Engineer: The target is UPF0102 protein NGK_2254 from Neisseria gonorrhoeae: MRLNHKQGTAGEDAALAFLQSQGCTLLARNWHCAYGEIDLIVKNGGMILFVEVKYRKNQRFGGAAYSISPSKLLKLQRSVEYYLQQNRLTNVPCRLDAVLIEGNRPPEWIKNITG

The starting binder is a nanobody: QVQLVESGGGLVQAGDSLRLSCAASGRTLYLPARAWFRQAPGKEREFVAAINWRDGSTYYADSVRGRFTISKDNAKNTVNLRMNSLKSEDTAIYYCAAAILLSEGLVSRPEFYNYWGQGTQVTVSS

Folding the sequences together gives this model.
Amino acid sequence: MRLNHKQGTAGEDAALAFLQSQGCTLLARNWHCAYGEIDLIVKNGGMILFVEVKYRKNQRFGGAAYSISPSKLLKLQRSVEYYLQQNRLTNVPCRLDAVLIEGNRPPEWIKNITG
Amino acid sequence: QVQLVESGGGLVQAGDSLRLSCAASGRTLYLPARAWFRQAPGKEREFVAAINWRDGSTYYADSVRGRFTISKDNAKNTVNLRMNSLKSEDTAIYYCAAAILLSEGLVSRPEFYNYWGQGTQVTVSS
């Protein structure tokens, strides 16, 4: 059971609002399948974005762009494939992104976290 | 359902050139990562080359750099591998692979790719 609902819900709400202000449309939220879970799935133009919401007190990405671990990327790729097949989405470009929520700072949109 | 079909393999002499092609059909998914792998007898499948379909960036294993060229044909949804100056150690089954995501850090990892062709044999004799 995830009990970090105040910080998690507020941060996820902020991330979604930010993405919507940038022209994204919500497709799914807290989506789950046998291979894993995805925080936000949004459409941006002709692309579907699979978005991870990250919470940090301090920025700790010294010099390197935010990136996802190889093992998590492989699981997410299977989840992405499952989502596309379940929703019969064909010939649609996809990307994995993150939105960083750090205290009261504006959300930071990190595009293409697959490295 | 996505199908990858390789063609162009065969028997050639050392120093010859070959061109492999991989056509993607099914049109069900956008496949921005495309690659060639090969497997020689008794060895693990190894990375040869990859192309980022979105921006055209290419990646090569050191053993083939400067001799092999990966390219794409958008109209035919086809990825090609031009192999020049072939050596006996290039003998292998060559596999086309594709993935639904892009990752430069994982481009050489076989487990990153969702779809695989059946393979085409390339044999280079002395």

Where does it sit?

Analyst: Its CDR3 lies against the target helix carrying L73, Q77 and E81 and reaches target T114, while CDR1 meets target L84 and the N91–P93 loop. Numbering is sequential along each chain, not an antibody scheme. All structures and outcomes here are computed, not measured.

Engineer: Are the binder replacements E104→V and F112→D likely to gain or lose affinity?

Analyst: Likely to lose a great deal. Binder F112 originally rests against target L74 and Q77, and E104 grazes target G115. The variant cannot be placed reliably, but a charge beside leucine plausibly costs hydrophobic packing.

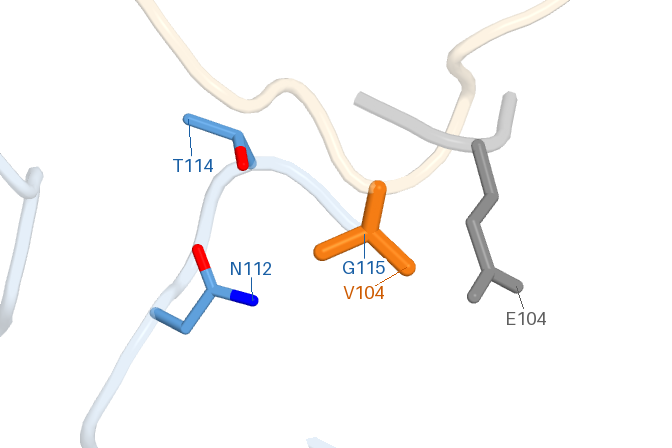
E104→V overlaid on the earlier pose, with the old side chain gray, the new orange, and target N112, T114 and G115 blue. Dashes in these pictures mark polar contacts in a single prediction; the discussion ignores those that don't recur across predictions.

Engineer: What do R54→L and S103→G do to affinity?

Analyst: They sharply reduce predicted affinity. Glycine lacks the hydroxyl that binder S103 offers to target T114's backbone, while R54 only brushes target M47 and C94. That lost hydrogen bond may matter, though no dependable pose emerges.

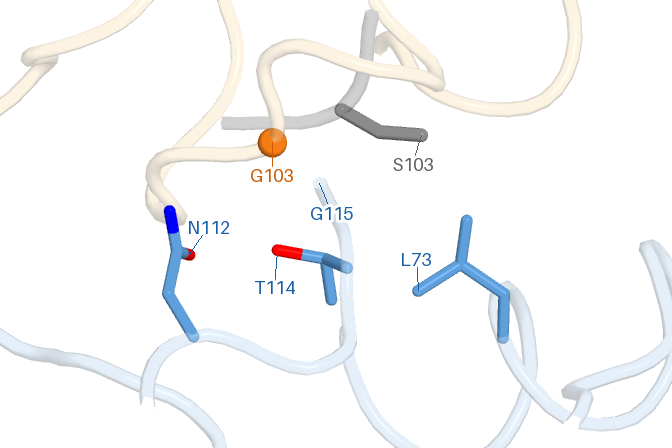
S103→G near target L73 and T114.

Engineer: Are T28→Q and N114→S likely to harm binding?

Analyst: No, they likely help, and this variant becomes the incumbent, the design subsequent trials build on. Binder position 28 keeps its backbone hydrogen bond with target N91. The smaller S114 still bonds to target E81 but stops pressing on Q77. These contacts leave the gain unexplained.

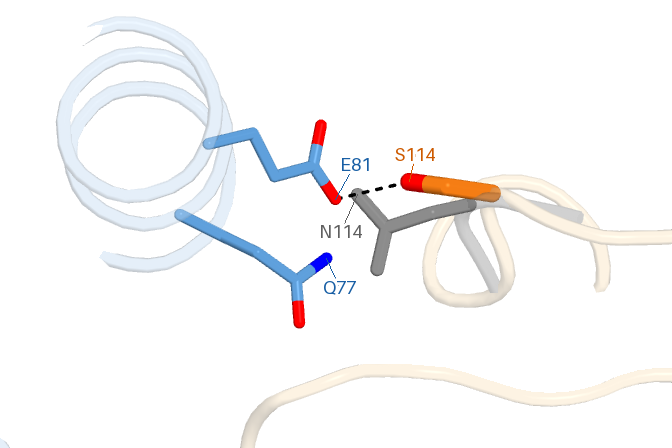
N114→S beside target Q77 and E81.

Engineer: Weaker or stronger with Y30→F and L102→W?

Analyst: Stronger, as modelled, and both carry forward. Binder F30 adds target V92 to its N91 and P93 contacts, so a less polar ring may suit this loop. W102 retains the backbone bond to target T114, and L101 regains one to target Q77. Either replacement could be responsible.

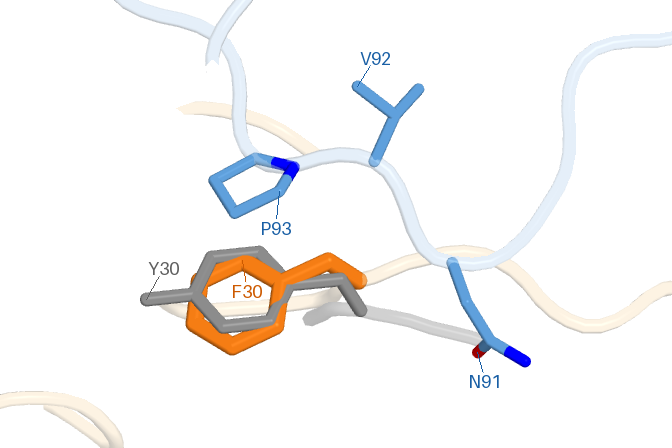
Y30→F against target N91, V92 and P93.

Engineer: How do P32→Q and L106→Q alter the interaction?

Analyst: The predicted interaction is enhanced, making this the incumbent. Binder P32 has no steady contact, whereas glutamine's amide hydrogen-bonds to target C94's backbone. Q106 lies against target P70 and L73, just as leucine does. The added bond is a plausible cause, though not isolated.

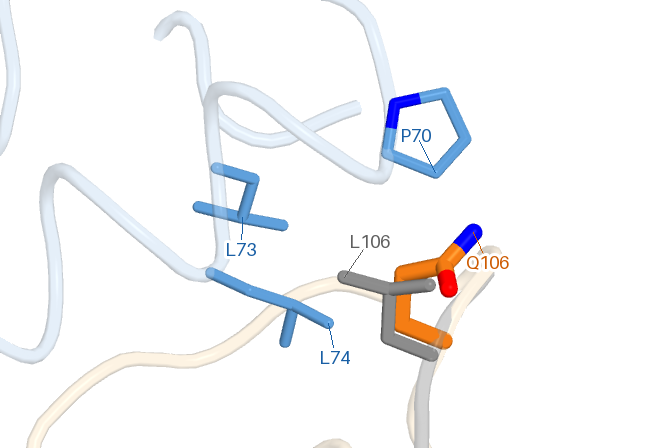
L106→Q beside target P70 and L73.

Engineer: Is affinity likely to rise or fall with Q28→S and L29→T?

Analyst: Likely to fall. Binder position 28 loses its backbone bond with target N91, and position 29 its packing against target L84. Threonine may be too short and polar to hold this stretch in place.

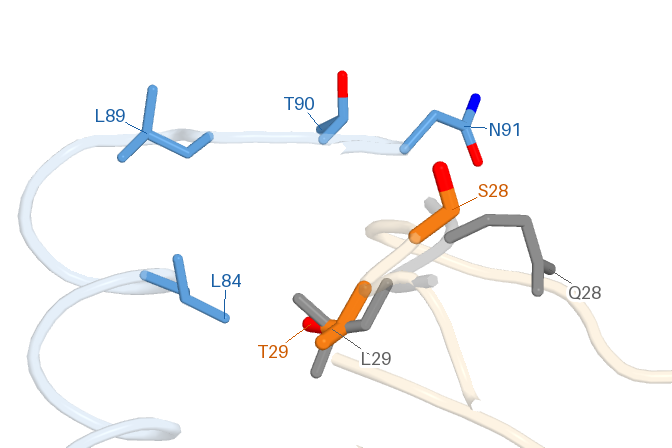
Q28→S and L29→T near target L84 and N91.

Engineer: What happens to affinity with I100→F and S114→N?

Analyst: It is predicted to drop steeply. Binder position 100 shifts from target Q77, V80 and E81 to V80, E81 and L84, while N114 keeps the bond to target E81. Binder L101 loses target L96, and E104 its backbone bond with target G115. The ring may displace CDR3, but asparagine could share the blame.

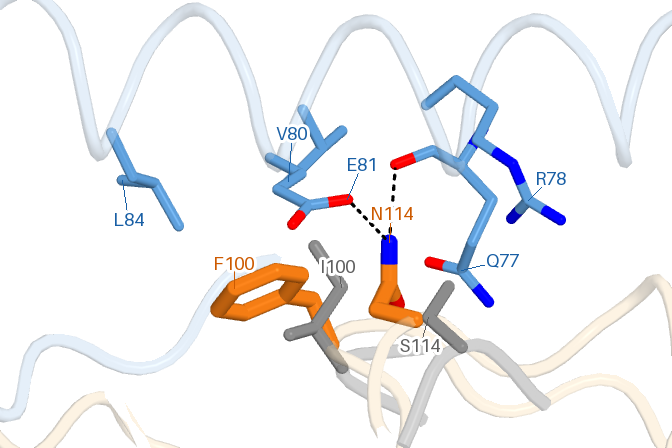
I100→F and S114→N along target Q77, V80, E81 and L84.

Engineer: Would A99→Q and Y115→V harm binding?

Analyst: Yes, probably severely. Binder position 99 loses its faint touch on target Q77, and position 115 its packing against target E81. Binder I100 also leaves target Q77 and V80, and L101 loses its bond to that Q77, suggesting a disturbed loop.

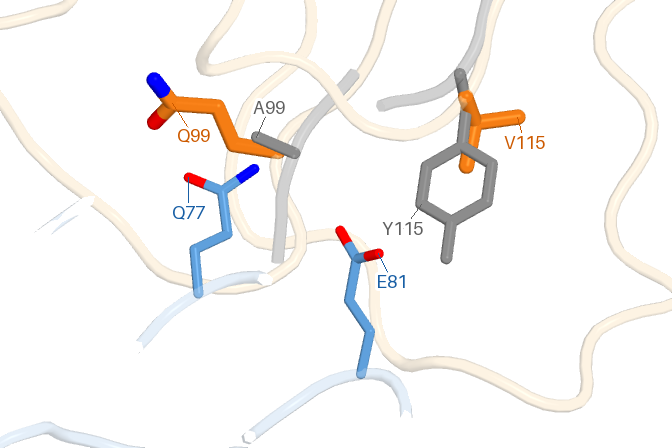
A99→Q and Y115→V near target Q77 and E81.

Engineer: Is the binder weaker or stronger with F112→T and Y115→R?

Analyst: Predicted to be weaker. Binder R115 turns packing against target E81 into a salt bridge, but T112 keeps target L73 while losing L74. Binder L29 and Q106 also shed hydrophobic contacts. The charge pair apparently cannot repay the lost packing.

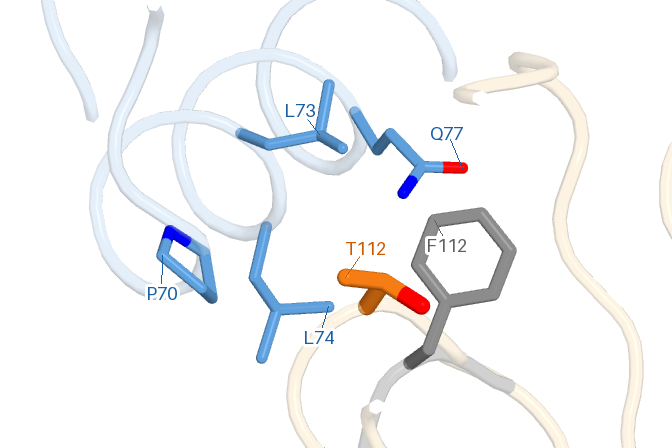
F112→T beside target L73, L74 and Q77.

Engineer: How does the interaction respond to E111→R and Y115→N?

Analyst: It is essentially unaltered in the prediction, so the incumbent stays. Binder position 111 only skims target L74 with either charge. N115 gives up tyrosine's packing against target E81, suggesting that contact is dispensable.

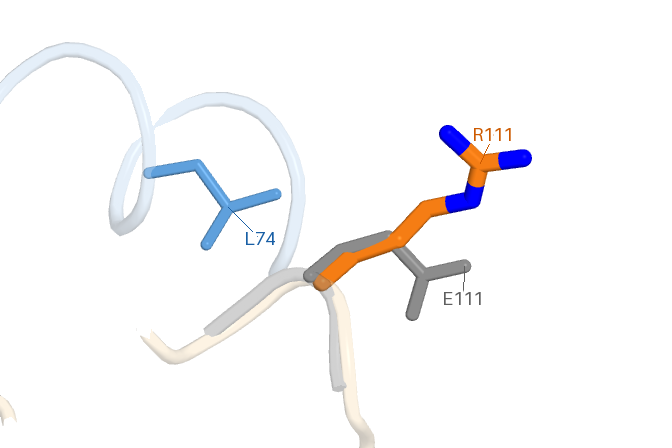
E111→R near target L74.

Engineer: Should A99→V with S103→Y gain or lose affinity?

Analyst: A large loss is expected. Binder V99 now presses on target Q77, and Y103 spreads over target L73, Q77 and T114. However, serine's hydrogen bond disappears, as do backbone bonds from L101 to target Q77 and E104 to target G115. Added bulk may unseat the loop.

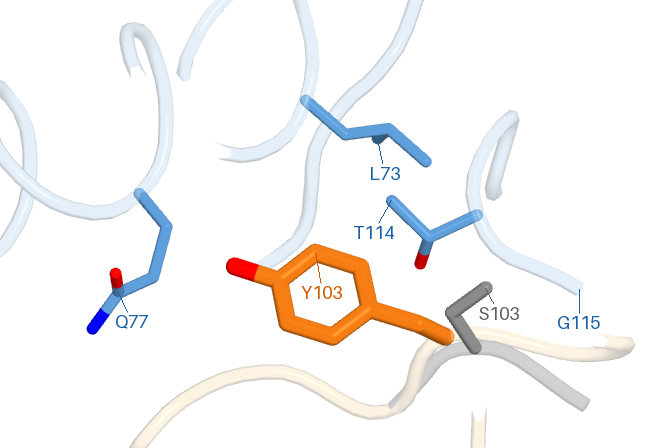
S103→Y among target L73, Q77 and T114.

Engineer: What do L101→W and F112→Y do to affinity?

Analyst: They lower computed affinity. Binder W101 reaches well beyond leucine's target partners, Q77 and L96, while Y112 adds a hydrogen bond to target Q77 but leaves L74. Binder E104's bond with target G115 also goes. The broader contact may come with poorer fit.

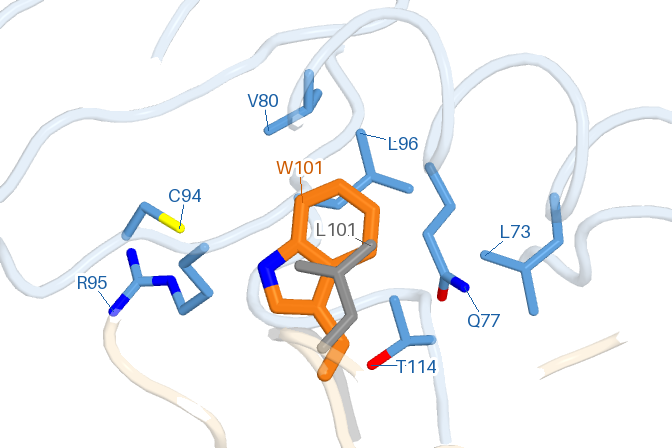
L101→W among target Q77, V80, C94 and L96.

Engineer: Are F30→S and S114→N likely to be harmful?

Analyst: Yes, likely very harmful. Binder S30 scarcely reaches target V92 and P93, which phenylalanine covers, and I100 loses packing too. N114 still bonds to target E81. Losing the ring probably hurts, but both trials restoring asparagine fare badly, so it may contribute.

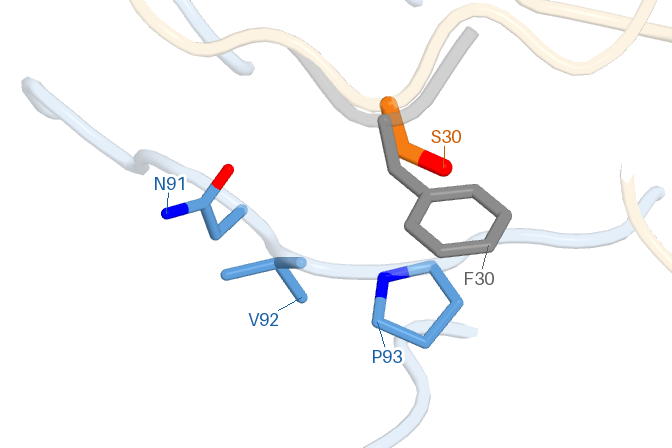
F30→S near target N91, V92 and P93.

Engineer: Weaker or stronger with L29→F and R109→H?

Analyst: Neither, by prediction, and the incumbent remains. Binder F29 keeps target L84 and adds E81 and Q85, with no evident benefit. Position 109 has no lasting contact either way. Leucine seems to supply enough hydrophobic surface already.

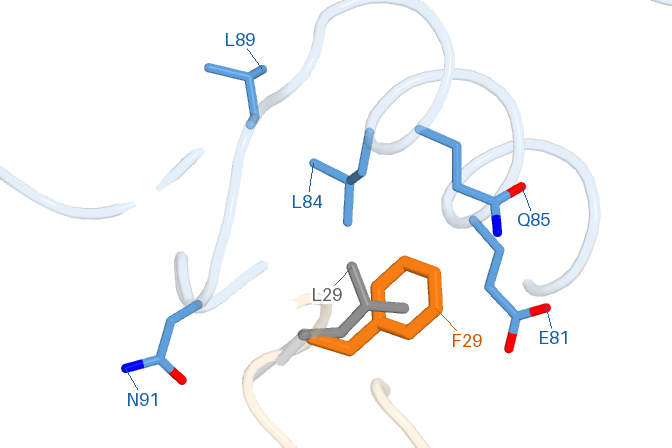
L29→F beside target E81, L84 and Q85.

Engineer: How do L29→Q and I100→Q alter the interaction?

Analyst: The modelled interaction is diminished. Binder Q29 leaves target L84, and Q28 loses its bond with target N91. Q100 gains a backbone bond to target E81 and contacts with L84 and C94, but abandons Q77 and V80. Polar amides seem poor substitutes for these hydrophobic side chains.

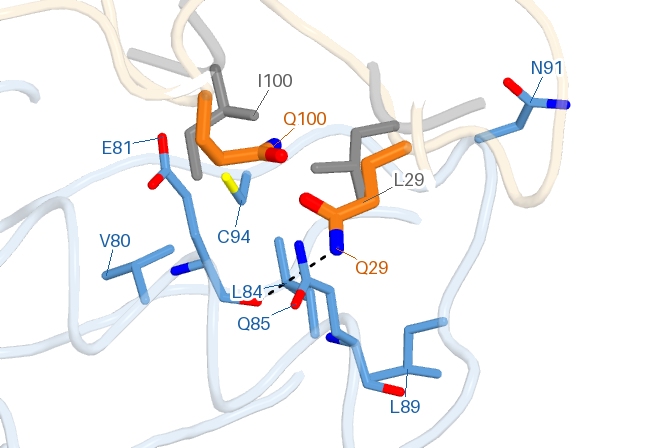
L29→Q and I100→Q near target V80, E81, L84 and N91.

Engineer: Is affinity likely gained or lost with S103→K and R109→F?

Analyst: Likely lost, by a wide margin. Binder K103 lies against target L73 and T114 without serine's hydrogen bond, and E104's bond with target G115 breaks. Position 109 remains unengaged, making lysine the likelier cause.

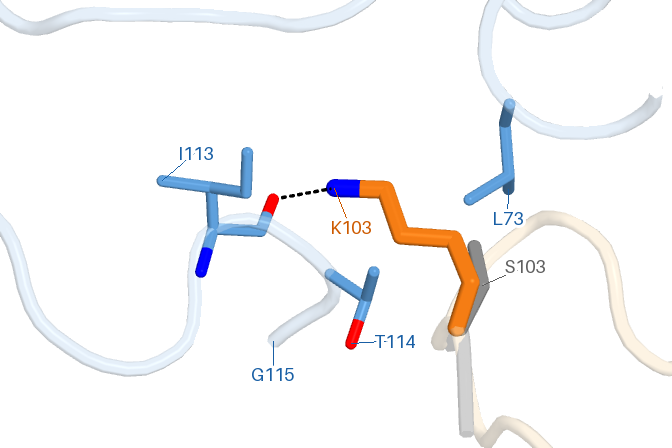
S103→K near target L73, T114 and G115.

Engineer: Which design comes out best overall?

Analyst: The incumbent carrying T28→Q, Y30→F, P32→Q, L102→W, L106→Q and N114→S. It is predicted to bind far better than the start, with moderate confidence in its interface. Its sequence is: QVQLVESGGGLVQAGDSLRLSCAASGRQLFLQARAWFRQAPGKEREFVAAINWRDGSTYYADSVRGRFTISKDNAKNTVNLRMNSLKSEDTAIYYCAAAILWSEGQVSRPEFYSYWGQGTQVTVSS

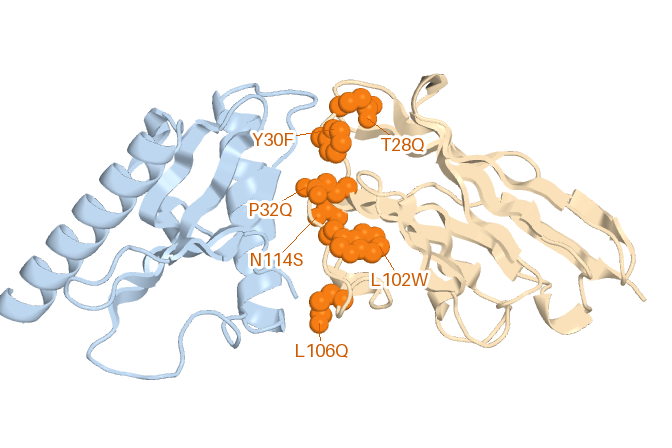
The final complex, target pale blue and binder pale orange, with side chains that differ from the start as orange spheres.

Engineer: What does this target want from a binder?

Analyst: Replacements come in pairs, so individual preferences are inferences. In CDR1, the predictions favor leucine or phenylalanine at 29 against target L84, phenylalanine at 30 over target V92 and P93, and glutamine at 32 bonding to target C94's backbone.

In CDR3, they favor aliphatic side chains at 100 and 101 against target Q77, V80 and L96, phenylalanine at 112 on target L73 and L74, and small hydrogen-bonding serines at 103 and 114, facing target T114 and E81 respectively. Binder positions 28, 102 and 104 bond through their backbones, so loop shape probably matters too.

They disfavor enlarging positions 99 to 101, replacing S103, or making the hydrophobic anchors polar. Extra contacts bring no predicted gain in these trials when they displace existing backbone bonds.